# Nanobody interface with Thalassotalea cytidine deaminase

Target, cytidine deaminase from Thalassotalea: MENIDALVSAAKVAYKNAYAPYSQFQVGASLMTKDQQIFNGCNVENASYGLGVCAERNCIANAVVMGNQTFEHLVVYTEQEKLTPPCGACRQVIAEFMPEDGKVTSVNHLNQQKHWSVADLLPDAFLSKDLI

Starting nanobody (VHH): EVKLVESGGGLVQPGGSLRLSCAASGSTLTFLLMGWYRQTPGKQRDLVADITNTESTMYGDSVKGRFTISRDNTKNTVYLQMNSLKPEDTAVYYCYGLTGVFRFYWGQGTQVTVSS

In silico complex, binder last:
Amino acid sequence: MENIDALVSAAKVAYKNAYAPYSQFQVGASLMTKDQQIFNGCNVENASYGLGVCAERNCIANAVVMGNQTFEHLVVYTEQEKLTPPCGACRQVIAEFMPEDGKVTSVNHLNQQKHWSVADLLPDAFLSKDLI
Amino acid sequence: EVKLVESGGGLVQPGGSLRLSCAASGSTLTFLLMGWYRQTPGKQRDLVADITNTESTMYGDSVKGRFTISRDNTKNTVYLQMNSLKPEDTAVYYCYGLTGVFRFYWGQGTQVTVSS
């Protein structure tokens, strides 16, 4: 069993359940912890634009609720041909919980994939160490 | 031990139809997603179709309108009705599934051959 197949499938399930009536743009995400547990999440929009929550942040929140705070791989699933990285706000949240060598993968409905490290996504991330 | 077992493959003429089945055995686990990929020699696996436990479906572009996926949740079985078959549909068709505990399984594959 390949870990990437499980992650992609979990993100796809979340994608299909996304609540995106305003943008019509559904996103699913999944992540794997160091002990190989998988969690997923989808974007949840709101009529008040600033109240929407992206799939990556919902996925991380799900894992945190279940007692997990260290993640090694995050997958984002969309139905776009172009494979784009997470948005800036999501990158900051990802950097909070994932090591610099952690993997982030975007996957589309054509099963095309693109990979980054966390360091690639946010080379000058503001982290908790910057607060002291 | 969980197994996914495909059946229904075979040889068919262009324009013909086949119905594939894939049954999960050895598990009482709910499958959140079941579906099919296909692979021709020397090429990447292509998504054919999948379906969630709530019957939300997705189809690959090359099969939309010709193939229909369905499932029977009481039997943990997924079906693929393949109509208007073309020579380019010739491939090994692999069943796959994701359980509610996010365990992923592949079937062994079944050959579909479309030729005159």
């Amino acid at each position: 069993m390949e870990n990437i197949d499980a992650l992609v499938s979990a993100a796809k399930v979340a994608y299909k359940n996304a609540y995106a009536p305003y943008s019509q743009f559904q996103v699913g995400a999944s992540l794997m912890t160091k002990d190989q547990q998988i969690f997923n999440g989808c974007n949840v929009e709101n009529a008040s634009y600033g109240l929407g929550v992206c799939a990556e942040r919902n996925c991380i929140a799900n894992a945190v609720v279940m007692g997990n705070q260290t993640f090694e791989h995050l997958v984002v699933y969309t139905e776009q041909e172009k494979l784009t990285p997470p948005c800036g706000a999501c990158r900051q949240v990802i950097a909070e919980f994932m090591p610099e060598d952690g993997k982030v993968t975007s996957v589309n409905h054509l099963n095309q994939q693109k990979h980054w490290s966390v360091a690639d996504l946010l080379p000058d991330a503001f982290l908790s160490k910057d607060l002291i | 031990e969980v197994k996914l077992v495909e059946s229904g493959g075979g040889l068919v003429q262009p324009g013909g139809s086949l119905r594939l089945s894939c049954a999960a055995s050895g598990s009482t686990l709910t499958f959140l997603l079941m579906g099919w990929y296909r692979q021709t020699p020397g090429k990447q696996r292509d998504l054919v179709a999948d379906i969630t436990n709530t019957e939300s479906t997705m189809y690959g572009d090359s099969v939309k309108g010709r193939f229909t996926i369905s499932r029977d949740n009481t039997k943990n079985t997924v079906y693929l009705q393949m109509n208007s078959l073309k020579p380019e549909d010739t491939a090994v068709y692999y069943c796959y599934g994701l359980t509610g505990v996010f365990r992923f399984y592949w079937g062994q594959g079944t050959q579909v051959t479309v030729s005159s």

The site centred on a helical stretch of the target, where A6, S9, A10 and V13 offered small or nonpolar side chains beside the charged D5, K12 and K16. The nanobody's CDR1 and CDR3 loops covered the uncharged patch, with CDR3 reaching target strand residues I38 and N40, while CDR2 faced the lysines.

All structures and binding effects described here were predicted by a model, and none is an experimental finding. Positions are numbered sequentially along each chain, not by an antibody scheme, and every swap was made in the nanobody.

## The lysine pair and the helix face

The first mutant changed D to S at position 50 and S to D at position 56. D50 had formed salt bridges with target K12 and K16, and the backbone of S56 had hydrogen-bonded to K16. Predicted binding was weaker than for the starting design, which remained the current lead. The model could not place the mutant reliably. An acid at position 56 may have been a poor substitute for one that reached both lysines.

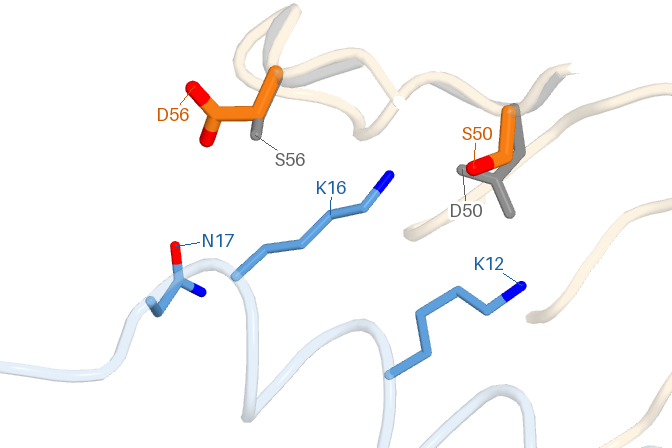
D to S at position 50 and S to D at position 56 on the earlier pose, with old side chains gray, new ones orange, and target K12, K16 and N17 blue. These views use one predicted model apiece and draw its polar contacts as dashes; the discussion ignores those that don't recur across predictions.

Next came L to A at position 33 with F to Y at position 104. L33 had rested against target S9 and V13, and F104 against M1, D5, A6 and S9. The modelled interaction got weaker, and both swaps were dropped. No dependable pose emerged. Alanine could have left a gap over V13, or the tyrosine hydroxyl could have fitted poorly against the helix.

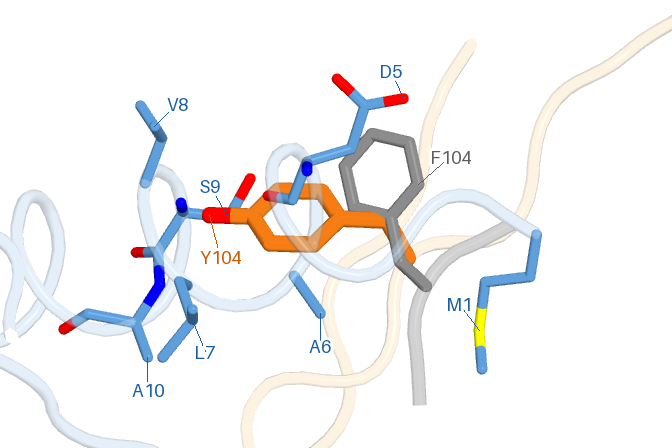
F to Y at position 104, overlaid on the earlier pose near target M1, D5, A6 and S9.

A single swap, F to L at position 104, replaced the same ring over target M1, D5, A6 and S9. Predicted binding was stronger, and this mutant became the current lead. L104 touched only D5 and A6. Elsewhere, nanobody D50 lost its salt bridge to target K16, M58 its contact with target Y77, and W106 its hydrogen bond to target D5. Leucine may have fitted the start of the helix more comfortably, though the contacts alone did not explain the gain.

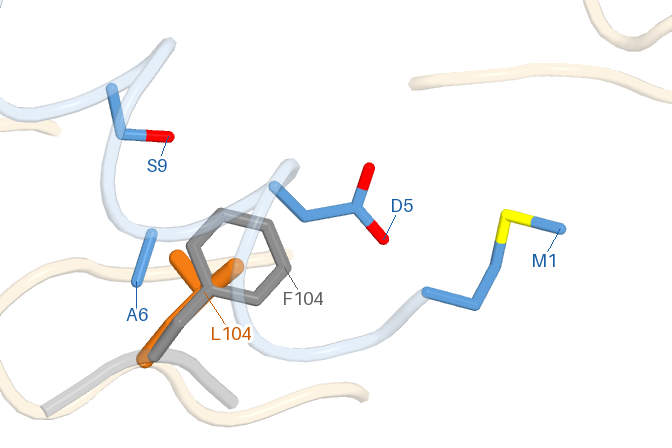
F to L at position 104, beside target M1, D5, A6 and S9.

## CDR2 and the noncontacting side of CDR3

The following mutant combined D to R at position 50 with T to N at position 52. In the current lead, D50 paired with target K12 and T52 lay against target K16. By the model, this mutant was much less likely to bind, and it was set aside. Its position on the target was uncertain. Repulsion between arginine and the lysines was a plausible cause, although the swap at 52 could have contributed.

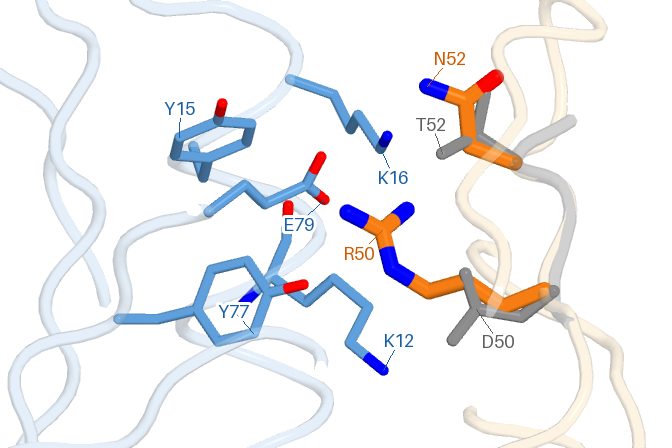
D to R at position 50 and T to N at position 52, placed on the earlier pose near target K12, Y15 and K16.

T to N at position 54 was tried with M to G at position 58. T54 had made no lasting contact, while M58 in the current lead touched target E79 and H109. The modelled interaction got stronger, and both swaps were carried forward. N54 grazed target N17, G58 only brushed target K16, and nanobody W106 lost its remaining contact with target D5. Shedding the bulky methionine or adding an amide near N17 might have helped CDR2 settle, but neither swap was tested alone.

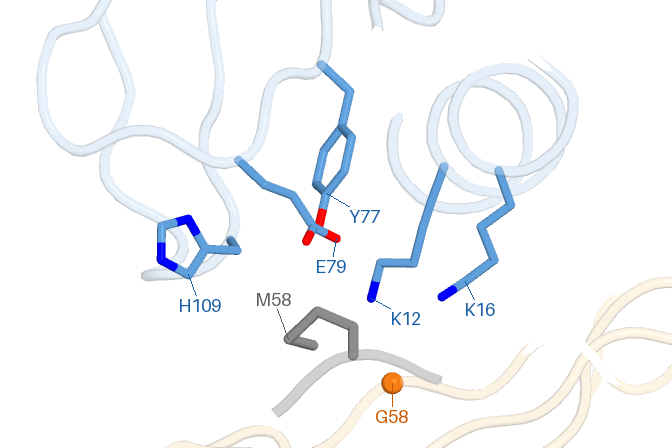
M to G at position 58, with target K12, K16, Y77, E79 and H109.

In CDR3, T to L at position 99 altered a residue with no consistent target contact. The swap was predicted to weaken binding greatly, so threonine stayed. Leucine made no consistent contact either, leaving the result unexplained by the interface. An indirect effect on the loop's shape was one possibility.

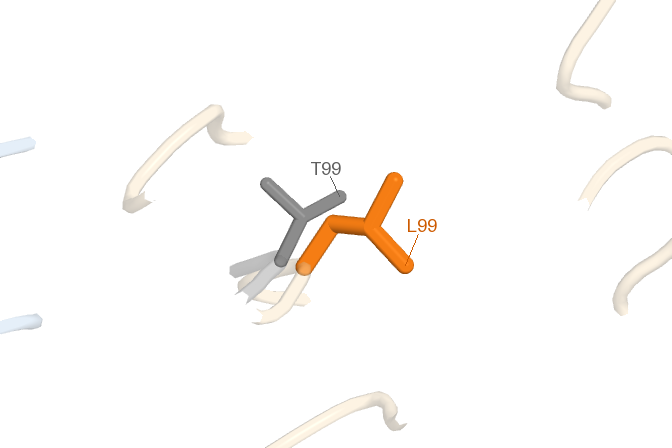
T to L at position 99, with no target residue near enough to draw.

Another mutant carried S to K at position 56 and V to N at position 101. S56 had leaned on target K16, whereas V101 had no regular partner on the target. Predicted binding was stronger, making this the current lead. K56 still lay against K16, N101 remained without a partner, and nanobody N54 gained a hydrogen bond to target N17. Lysine's long aliphatic stem may have suited packing beside K16 despite the like charges, but the benefit could also have come from making position 101 polar.

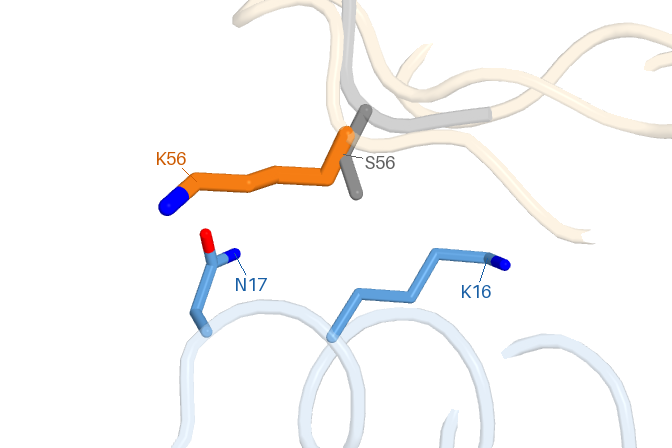
S to K at position 56, next to target K16 and N17.

## The middle of the helix and its charged flanks

L to E at position 33 was paired with L to S at position 104. The first leucine had covered target S9 and V13, the second D5 and A6. The modelled interaction got much weaker, and the current lead was kept. There was no trustworthy pose to inspect. Both swaps exchanged hydrophobic surface for polar groups, which would probably have been costly to bury against valine and alanine.

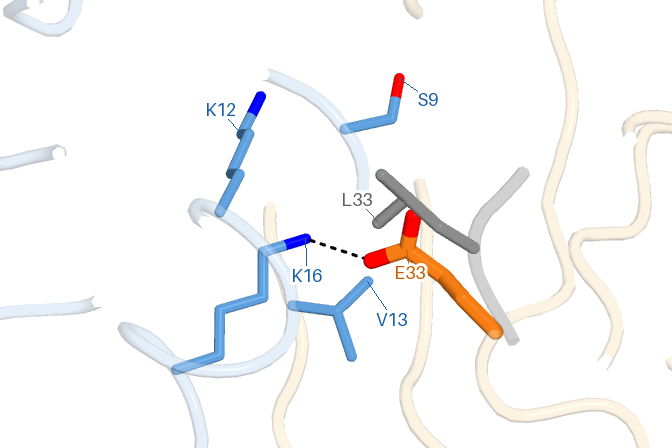
L to E at position 33, with target S9, K12, V13 and K16.

The next mutant took K to S at position 56 and L to F at position 98. K56 had touched target K16, and L98 had sat on target S9 and A10. Together these swaps were predicted to weaken binding, and neither was retained. F98 spread across A6, S9, A10 and V13, while S56 hardly reached K16. The nanobody's T57 backbone gained a hydrogen bond to K16, and its D61 hydrogen-bonded to target H109 and touched L110. However, D50 lost the salt bridge to target K16 that the current lead had regained, and N54 lost its bond to target N17. The larger ring or the shorter residue at 56 may have shifted the nanobody, trading useful contacts for poorer ones.

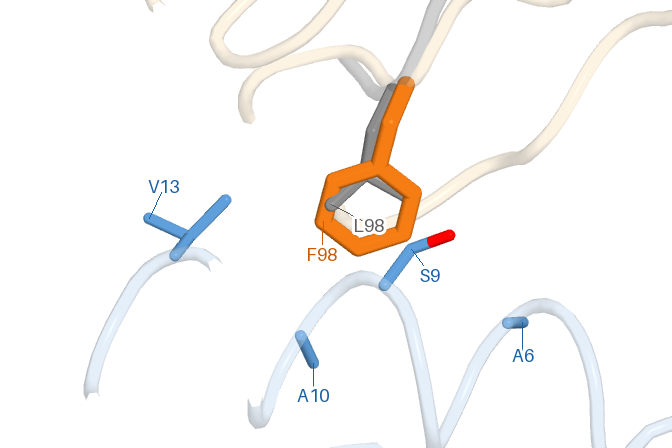
L to F at position 98, beside target A6, S9, A10 and V13.

D to Q at position 50 came with L to E at position 104. D50 had bridged target K12 and K16, and L104 had rested on target D5 and A6. Predicted binding was much weaker, so the current lead stood. The model settled on no clear arrangement. Glutamine lacked the charge for salt bridges, and glutamate would have put an acid beside target D5, so either could have hurt.

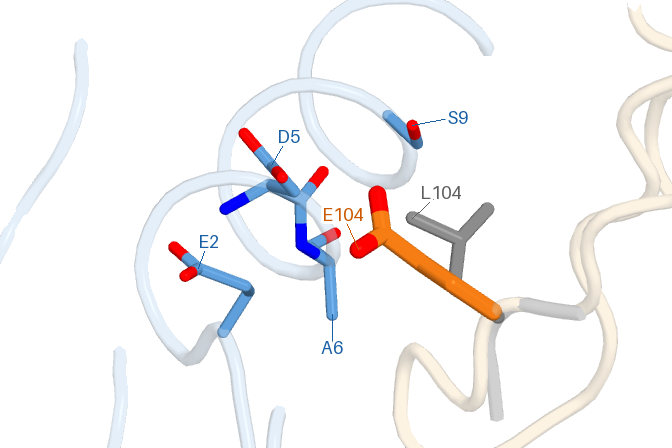
L to E at position 104, superimposed on the earlier pose with target E2, D5, A6 and S9.

Two aromatic swaps followed, L to F at position 33 and D to Y at position 50. The old residues had contacted target S9 and V13 and the two target lysines, respectively. The model rated this mutant far less likely to bind, and it was discarded. It could not be positioned with confidence. The rings may have crowded the helix, in addition to the loss of charge pairing.

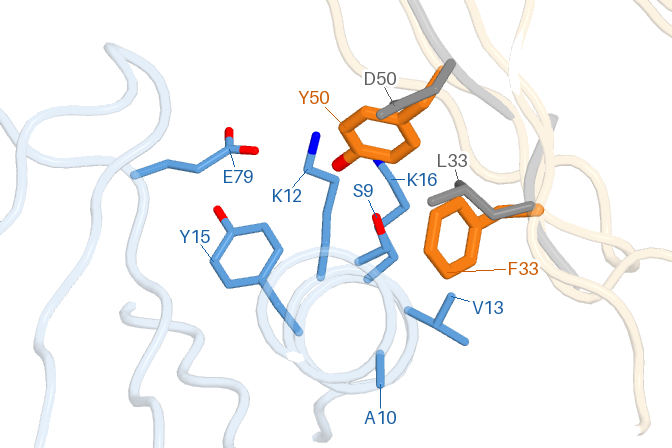
L to F at position 33 and D to Y at position 50, on the earlier pose near target S9, K12, V13 and K16.

L to F at position 32 was then combined with D to W at position 50. L32 had only skimmed target V13, while D50 had engaged target K12 and K16. The modelled interaction got far weaker, and these swaps were also dropped. Again the pose was unresolved. A bulky, neutral tryptophan probably suited the lysines poorly, though a role for position 32 could not be excluded.

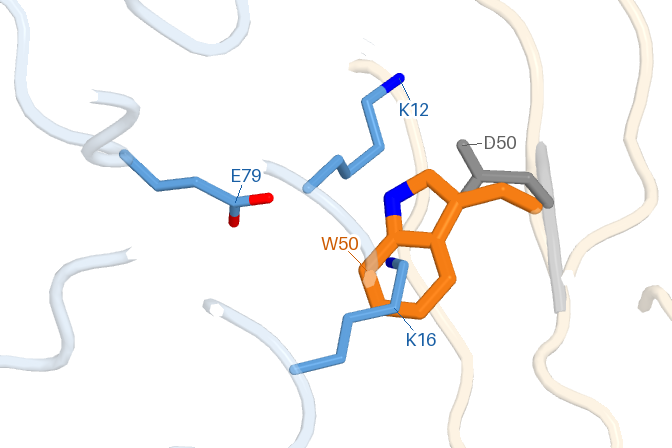
D to W at position 50, overlaid on the earlier pose with target K12, K16 and E79.

## The CDR3 loop and the CDR2 rim

T to N at position 99 returned to the threonine that lacked a stable target contact. Predicted binding was essentially unchanged, and T99 was kept. Asparagine likewise found no stable contact. Set beside the leucine result, this suggested that the loop tolerated a small polar residue here better than a larger hydrophobic one.

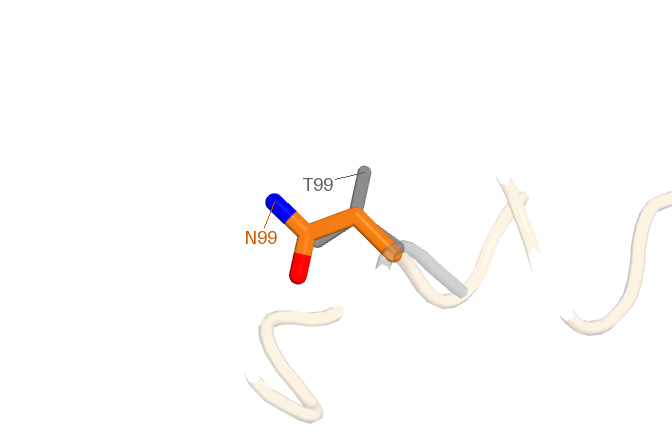
T to N at position 99, with no target residue within drawing range.

D to Q at position 50 was also tried with F to Y at position 102. D50 had paired with both target lysines, and F102 had nestled against target A10, I38 and N40. Binding was predicted to be much weaker, leaving the current lead in place. No reliable pose was found. Losing the salt bridges may have been enough, so the effect of the added hydroxyl remained unknown.

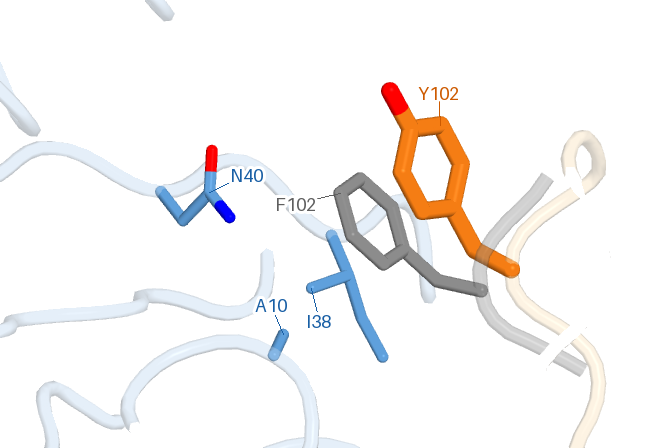
F to Y at position 102, placed on the earlier pose beside target A10, I38 and N40.

K to R at position 56 was accompanied by T to L at position 57. K56 had lain along target K16, which T57 touched only lightly. The modelled interaction stayed about the same, and the swaps were not adopted. R56 kept the packing and added a hydrogen bond to the K16 backbone, while L57 remained marginal. A salt bridge between nanobody R45 and target D5 disappeared, perhaps offsetting the new bond.

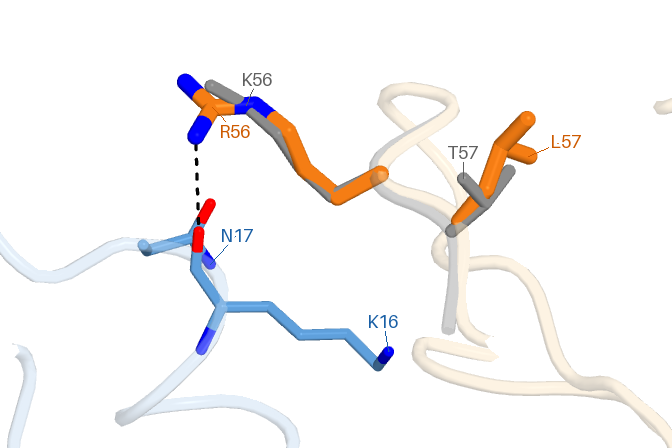
K to R at position 56 and T to L at position 57, near target K16 and N17.

## The whole interface

The best design overall: EVKLVESGGGLVQPGGSLRLSCAASGSTLTFLLMGWYRQTPGKQRDLVADITNNEKTGYGDSVKGRFTISRDNTKNTVYLQMNSLKPEDTAVYYCYGLTGNFRLYWGQGTQVTVSS

It carried F to L at position 104, T to N at 54, M to G at 58, S to K at 56 and V to N at 101. Its predicted binding was much stronger than the starting design's, although the model was only moderately confident in the interface.

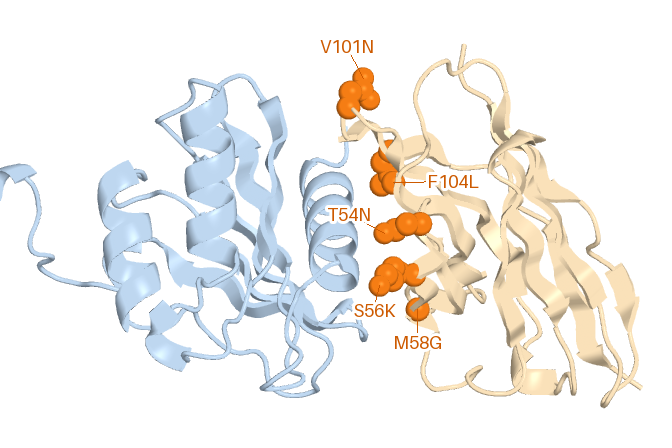
The final complex, with the target pale blue, the nanobody pale orange and side chains that differ from the start as orange spheres.

The predictions favored medium-sized hydrophobic side chains along the target helix: nanobody L33 on S9 and V13, L98 on S9 and A10, and L104 on D5 and A6. Only at 104 did a single swap show leucine to be preferred over phenylalanine. Nanobody F102 extended this patch over target A10, I38 and N40.

Around the patch, the model favored complementary polar groups, especially aspartate at 50 facing target K12 and K16. Every mutant lacking it had weaker predicted binding, though each carried a second swap. Framework Y37 hydrogen-bonded to target K12, R45 paired with target D5, and N54 hydrogen-bonded to target N17. T52 and K56 lay against target K16, and a mutant with arginine at 56 fared similarly.

The predictions argued against leucine at 99 and, on the evidence of paired swaps, against removing the acid at 50, putting polar or charged residues at 33 and 104, or enlarging 33 and 98 to aromatic rings.